The target is dTTP/UTP pyrophosphatase from Sphingopyxis alaskensis.

Target sequence: MPALVLASTSPRRRELLARIGVMPARIAAPEIDETPLKGELPRDYVVRLARGKALAVARAPDEVVLAGDTTVSVGRRILEKPADEPDLRRMLGLLSGRRHHVWSGVCVVGTDGKARVRAVDTIVAFKALSAAEIDAYVASGEGMGKAGGYAIQGRAEAFVRFLSGSHSNVVGLPLFETRALLSSVGIPLG

Starting binder: QSLEAALLALIDDLARRIRRRRRRRRREEDRRRRRRGGYSARYYEVDDDDPAANALVILFNVLFALFKHSSDSESRQLYRRIIRVIRERLRRFQ

Computed backbone of the complex, before any changes:
Amino acid sequence: MPALVLASTSPRRRELLARIGVMPARIAAPEIDETPLKGELPRDYVVRLARGKALAVARAPDEVVLAGDTTVSVGRRILEKPADEPDLRRMLGLLSGRRHHVWSGVCVVGTDGKARVRAVDTIVAFKALSAAEIDAYVASGEGMGKAGGYAIQGRAEAFVRFLSGSHSNVVGLPLFETRALLSSVGIPLG
Amino acid sequence: QSLEAALLALIDDLARRIRRRRRRRRREEDRRRRRRGGYSARYYEVDDDDPAANALVILFNVLFALFKHSSDSESRQLYRRIIRVIRERLRRFQ
């Protein structure tokens, strides 16, 4: 049985894996150039980053690597983590009363050194947010450090009018696709 | 420079291989869609393994690390130029 390396320091991804009984043998923190390419579509961006992160890990022969990357988009606009509170307010304003996409790339590198990649899209629709609702969400601190300025598994779930796709994808790692990829490289699944 | 020319030639070769493979994949997906009456619910599957794409990504990661940790002006400029070429080639696969 191969040893799993998680190429992510995200506590959410570690927690999501625990839900399906998967415990990484080690955590790696790969450094890659995360700057979007000019005109890069959100799908292509998360695929490139997930592959890049997985391939940046120095792998032992008996190791497999899992990496993910998740972003929020409105049309072709990628919403990264907010830089500050004004940026968070701007992002919430963009999401207010609209549908948006949460894209994840998931990459698994097997002991054979082959990269296996999936792109996962989820549509999320927010209710129209009042100024008071935006103020309260910003004050909670929940949106800082999150792509798109929100965490679905917290207060922001109350803003979600409609979700089409994978809830775990919106949290940070699509478990359906992740489980399938891990199975394909010999990680036992419960 | 001789090293720069070698790296650019490698990048061009990898880019050619990636383009060729993507054309084959598009034709295969079109055939599969036609056979299944247009049903193609798994457009989210991006890629099988592509050694040329992996090699280009690995080269990018190495050059990024070298650029980040180099203090020599000449070396930093070289790495930046090669990184720019890689990023342009990656952009064209979109």

Every structure and binding effect described here is a computer prediction, not a measurement.

What happens when the starting binder takes the mutations E45N and N61Q? It ranks far lower, and both are dropped. Binder Glu45, on a strand, forms a salt bridge with target Arg118, while Asn61, in helix 3, hydrogen-bonds to the backbone of target Gly52. The variant has no reliable bound structure. Losing the charge or lengthening the amide could each be responsible.

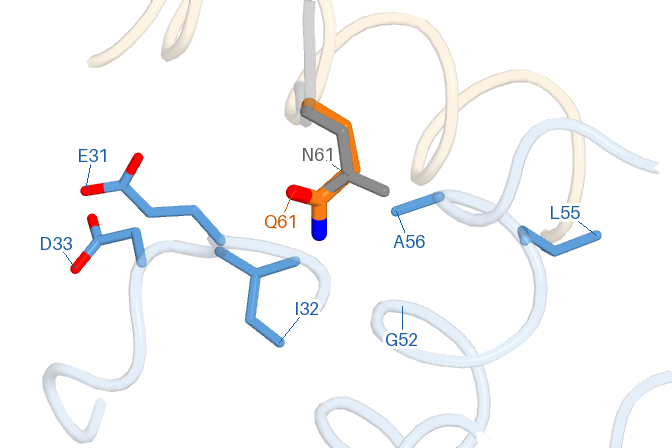
N61Q is shown near target Asp33, Gly52 and Leu55, with the old side chain gray, the new one orange and target residues blue. Here and below, any dashes link polar atoms that lie close in one sampled model; a bond that most other predictions lack is treated as absent in the text.

How does L90R, in helix 4, compare with the start? Predicted affinity is much lower, so Leu90 stays. The leucine only grazes target Leu37 and Arg48, and with arginine the binder cannot be placed with confidence. A positive charge may be unwelcome so near the target's Arg48.

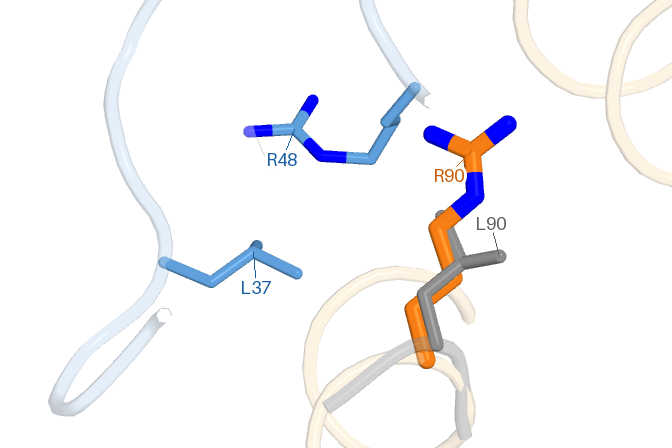
L90R is shown with target Leu37 and Arg48.

What does V57A do in helix 3? The modelled interface improves, and this becomes the baseline. Binder Val57 lies against target Arg51 and Leu55, whereas alanine keeps only Arg51. Binder Ala53 now reaches Arg51 too, and binder Arg22 pairs with target Asp44, although binder Gln94 loses its hydrogen bond to target Glu40. The smaller side chain may let the helix settle closer.

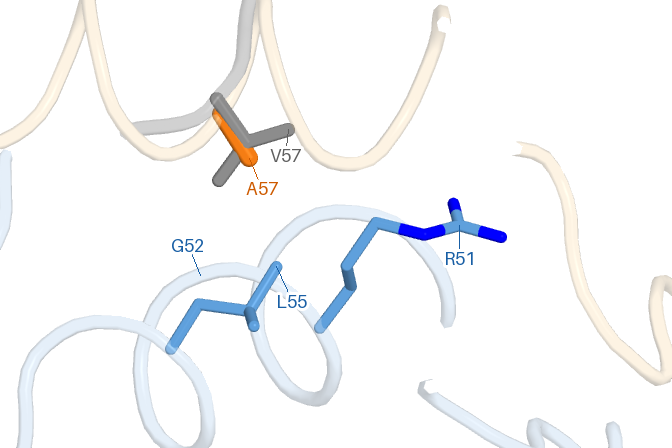
V57A is shown with target Arg51, Gly52 and Leu55.

How does the binder fare with E45Y and R91A added? It ranks higher, and both join V57A in the baseline. Binder Tyr45 trades the glutamate's salt bridge for packing against target Arg43, Val47, Val117, Arg118 and Ala119, plus a backbone hydrogen bond with Ala119. In helix 4, Ala91 only brushes target Leu37 and Lys38, where the arginine leaned on Lys38. An aromatic ring plausibly suits the valines, and removing a positive charge beside a lysine may also help, but this step cannot divide the credit.

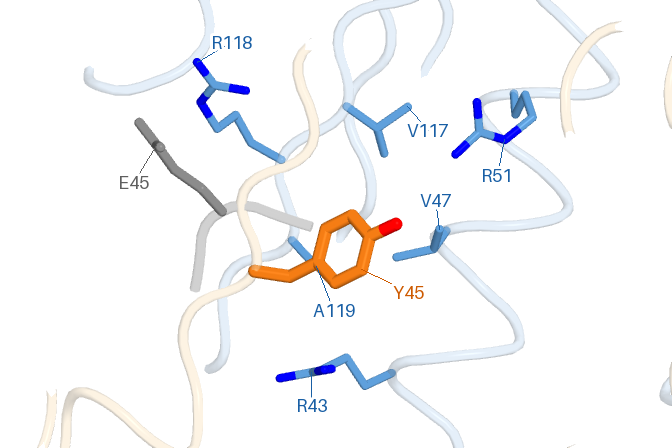
E45Y is shown with target Arg43, Val47, Val117, Arg118 and Ala119.

What is the effect of Y43R, in helix 2? The ranking is essentially unchanged, and the baseline stands. Binder Tyr43 rests on target Asp121, while arginine makes a salt bridge with it and touches target Trp103. The new charge pair brings no clear gain, perhaps because surface salt bridges compete with water.

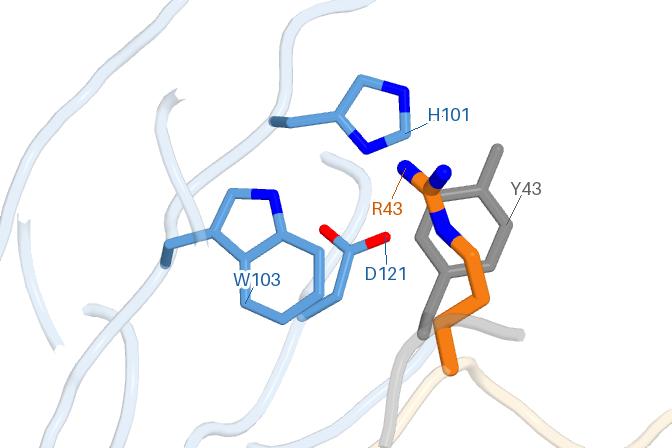
Y43R is shown with target His101, Trp103 and Asp121.

Where do F60H and A65V, both in helix 3, leave the design? It scores far below the baseline, and neither is kept. Binder Phe60 covers target Asp33, Ala65 has no lasting target contact, and the variant yields no trustworthy complex. The smaller, more polar histidine may pack less well, or the branched valine may strain the helix.

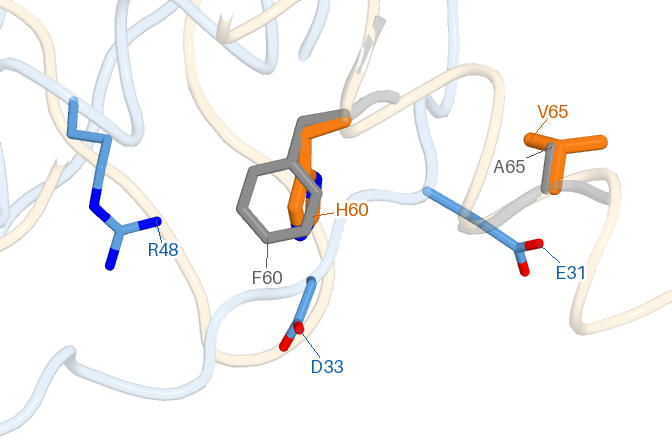
F60H and A65V are shown near target Glu31, Asp33 and Arg48, with the variant laid onto the earlier design's pose.

What follows from the loop mutation Y44T? Predicted affinity holds about level, so the baseline is retained. Binder Tyr44 sits against target Glu177, whereas threonine merely skims target Ala119. The ring at this position seems to contribute little.

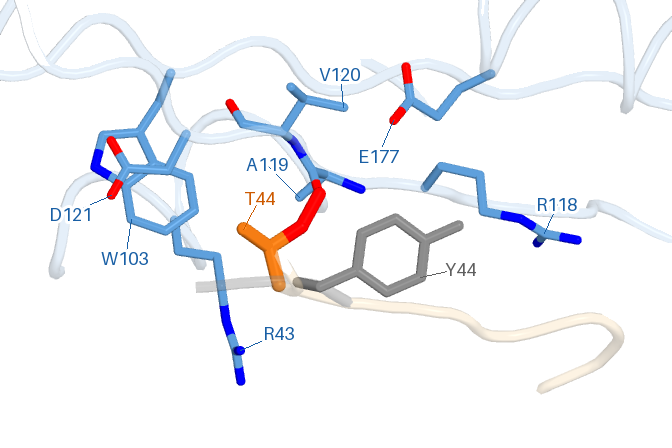
Y44T is shown with nearby target residues, including Arg118, Ala119 and Glu177.

How does R25A perform together with F60H? The pair is computed to be strongly unfavorable and is discarded. Binder Arg25, in helix 1, has no persistent target contact, while Phe60 lies on target Asp33. Again no dependable binding pose emerges. F60H is common to this step and its pairing with A65V, making it the likely cause, though it is not tested alone.

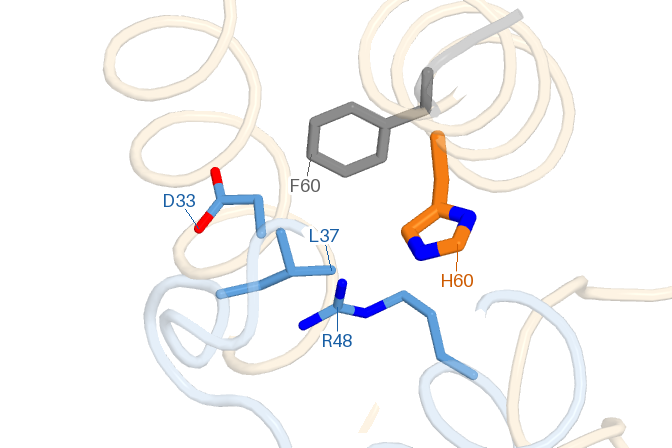
F60H is shown near target Asp33, Leu37 and Arg48, with the variant laid onto the earlier design's pose.

What happens when Y43R and Y44T are combined? The design ranks about even with the baseline, which remains in place. Binder Arg43 now just touches target Ala119, giving up the tyrosine's contact with Asp121. Binder Thr44 packs against target Arg118 and Glu177 and hydrogen-bonds to the latter, while binder Tyr45 slips off target Val117 and Arg118. The gains and losses may roughly cancel.

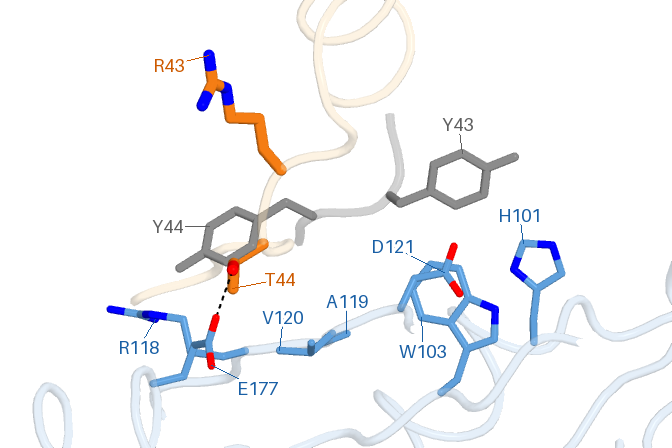
Y43R and Y44T are shown with target Trp103, Arg118, Ala119, Asp121 and Glu177.

What comes of E29F with L90P? The modelled interface deteriorates, and both are set aside. In helix 1, binder Glu29 has a salt bridge to target Arg43, but phenylalanine finds no steady partner. Binder Pro90 meets target Lys38 instead of Leu37. Despite some new contacts nearby, binder Phe60 leaves target Asp33 and binder Arg87 loses its hydrogen bond to the backbone of target Thr35. Proline may distort helix 4, though the lost salt bridge could matter too.

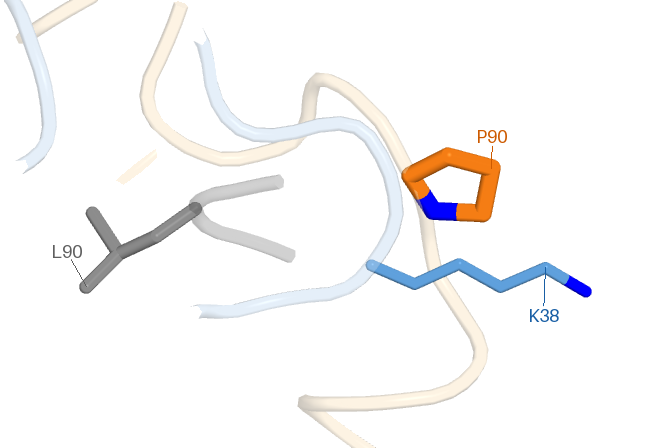
L90P is shown with target Lys38, with the old binder laid onto the new pose.

How do Y45W and R87V affect the design? Predicted affinity is far lower, and the baseline keeps Tyr45 and Arg87. Binder Trp45 holds on to target Arg43 and Ala119, including the backbone bond, but loses Val47, Val117 and Arg118. In helix 4, Arg87 forms a salt bridge with target Asp33 and hydrogen bonds to the backbone of Thr35 and Pro36. Valine can make none of these and retains only packing on target Leu37. Either set of losses could explain the fall.

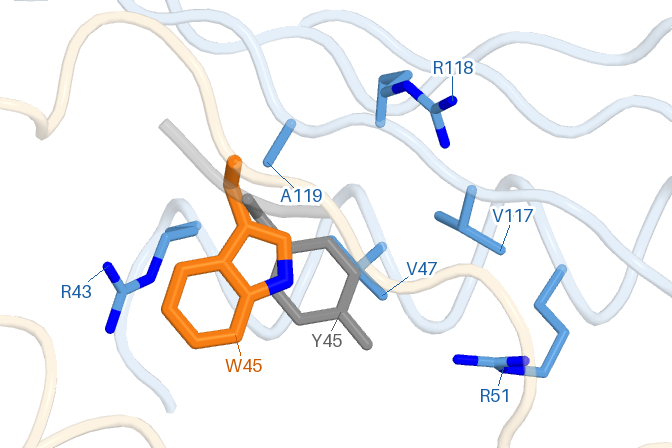
Y45W is shown with target Arg43, Val47, Val117, Arg118 and Ala119.

What does I83V, in helix 4, do on its own? It scores below the baseline and is not adopted. Neither side chain has a stable contact with the target. Yet binder Arg87 loses its bonds to target Asp33 and Thr35, binder Tyr45 leaves target Arg118, and binder Tyr79 gains a hydrogen bond to Asp33. The effect appears indirect, with isoleucine perhaps helping to hold its helix in position.

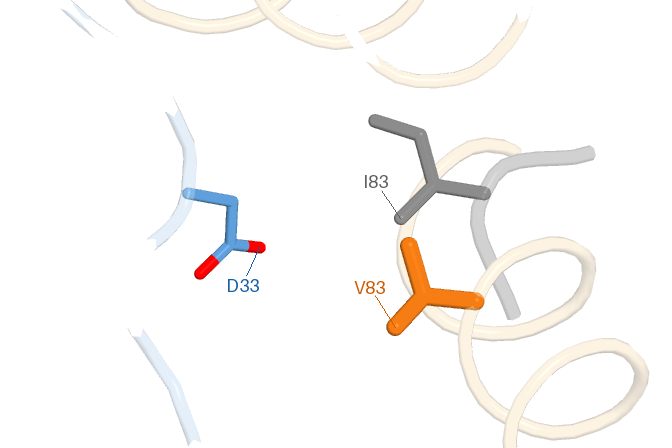
I83V is shown with target Asp33.

How does the pairing of D50E and F64Q turn out? It ranks lower, so neither is carried forward. In a binder loop, Glu50 forms a salt bridge with target Arg51, which the shorter aspartate hardly reaches. In helix 3, Phe64 spans target Glu31, Ile32 and Asp33, but glutamine keeps only Asp33, and binder Phe60 loses that residue. The lost aromatic packing probably outweighs the new salt bridge.

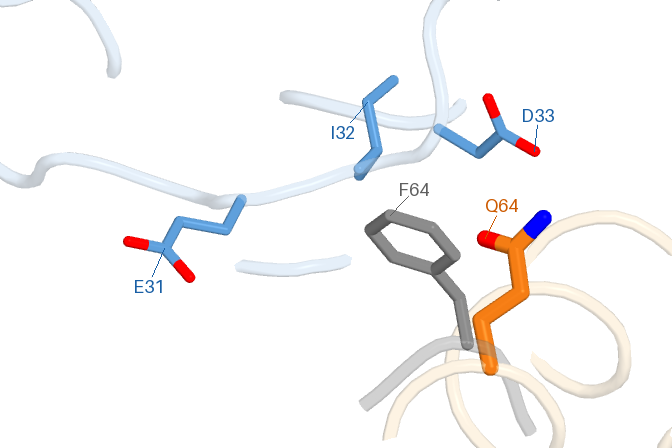
F64Q is shown with target Glu31, Ile32 and Asp33.

What is the result of the strand mutations Y45F and D47E? They are computed to be about neutral, leaving the baseline as it is. Binder Phe45 preserves the tyrosine's contacts except with target Arg118. Binder Glu47 keeps the aspartate's salt bridge to target Arg51 and backbone bond with Val117, and adds a backbone hydrogen bond to Arg118. Further hydrogen bonds appear nearby without a clear benefit. The tyrosine hydroxyl looks dispensable, at least in this combination.

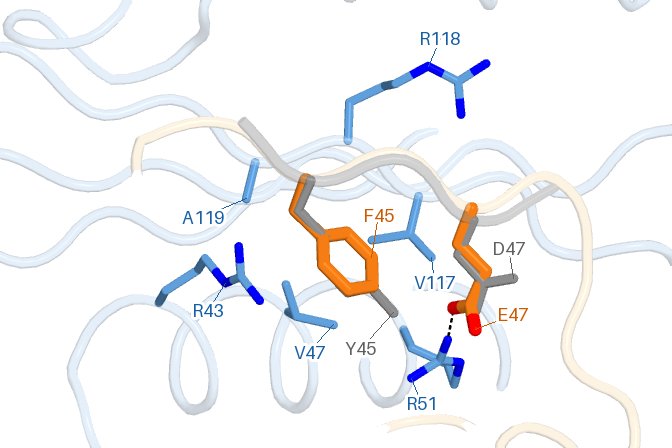
Y45F and D47E are shown with target Val47, Arg51, Val117, Arg118 and Ala119.

How does the design respond to Y43E and F64R? The modelled interface deteriorates sharply, and both are rejected. Binder Glu43 has no steady contact where tyrosine met target Asp121, possibly because like charges repel. Binder Arg64 keeps target Asp33 but loses Glu31 and Ile32. Binder Tyr45 also loses target Val47, Val117 and its backbone bond with Ala119. Both ends of the interface seem weakened, and neither mutation can be singled out.

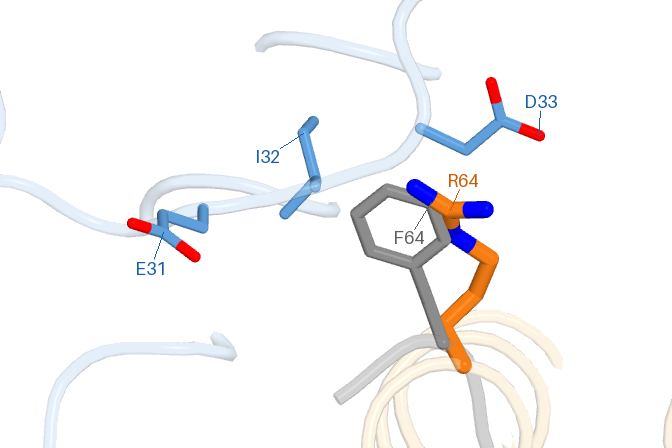
F64R is shown with target Glu31, Ile32 and Asp33.

The best design overall carries E45Y, V57A and R91A. It ranks higher than the start, and its interface is predicted with confidence.

Final binder: QSLEAALLALIDDLARRIRRRRRRRRREEDRRRRRRGGYSARYYYVDDDDPAANALAILFNVLFALFKHSSDSESRQLYRRIIRVIRERLARFQ

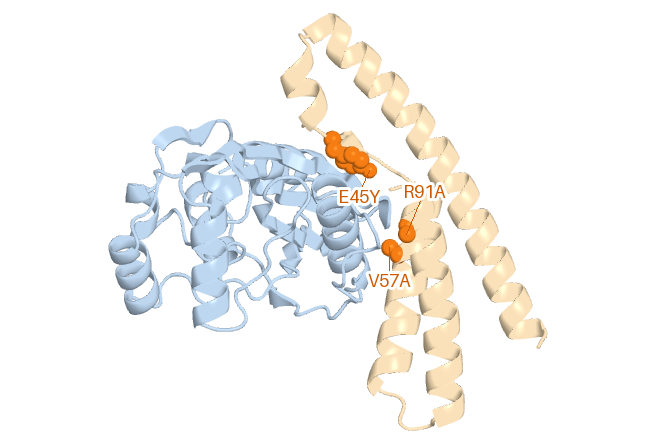
The whole final complex is shown with the target pale blue, the binder pale orange and the side chains that differ from the start as orange spheres.

What does this target want from a binder? The predictions favor a strand that pairs with the backbone of target Val117 and Ala119, carrying tyrosine or phenylalanine at binder position 45 and an acid at 47 to meet target Arg51. Along helix 3, they favor a small alanine at 57 and retain Asn61 by target Gly52, with phenylalanines at 60 and 64 over the target's loop from Glu31 to Asp33. In helix 4, the preferred design has Arg87 bonded to target Asp33, Thr35 and Pro36, with Ile83 as its likely support, Leu90 on target Leu37, and alanine at 91. Salt bridges from binder Arg22, Glu29, Asp48 and Lys68 reach target Asp44, Arg43, Arg118 and Glu31, respectively. Binder position 43 tolerates arginine, and 44 tolerates threonine.

The predictions argue against arginine at binder position 90 and valine at 83. On less direct evidence, since these mutations come in pairs, they also disfavor polar replacements for Phe60 or Phe64, removing Arg87, proline at 90, tryptophan at 45 and an acid at 43. An added salt bridge does not by itself ensure higher predicted affinity.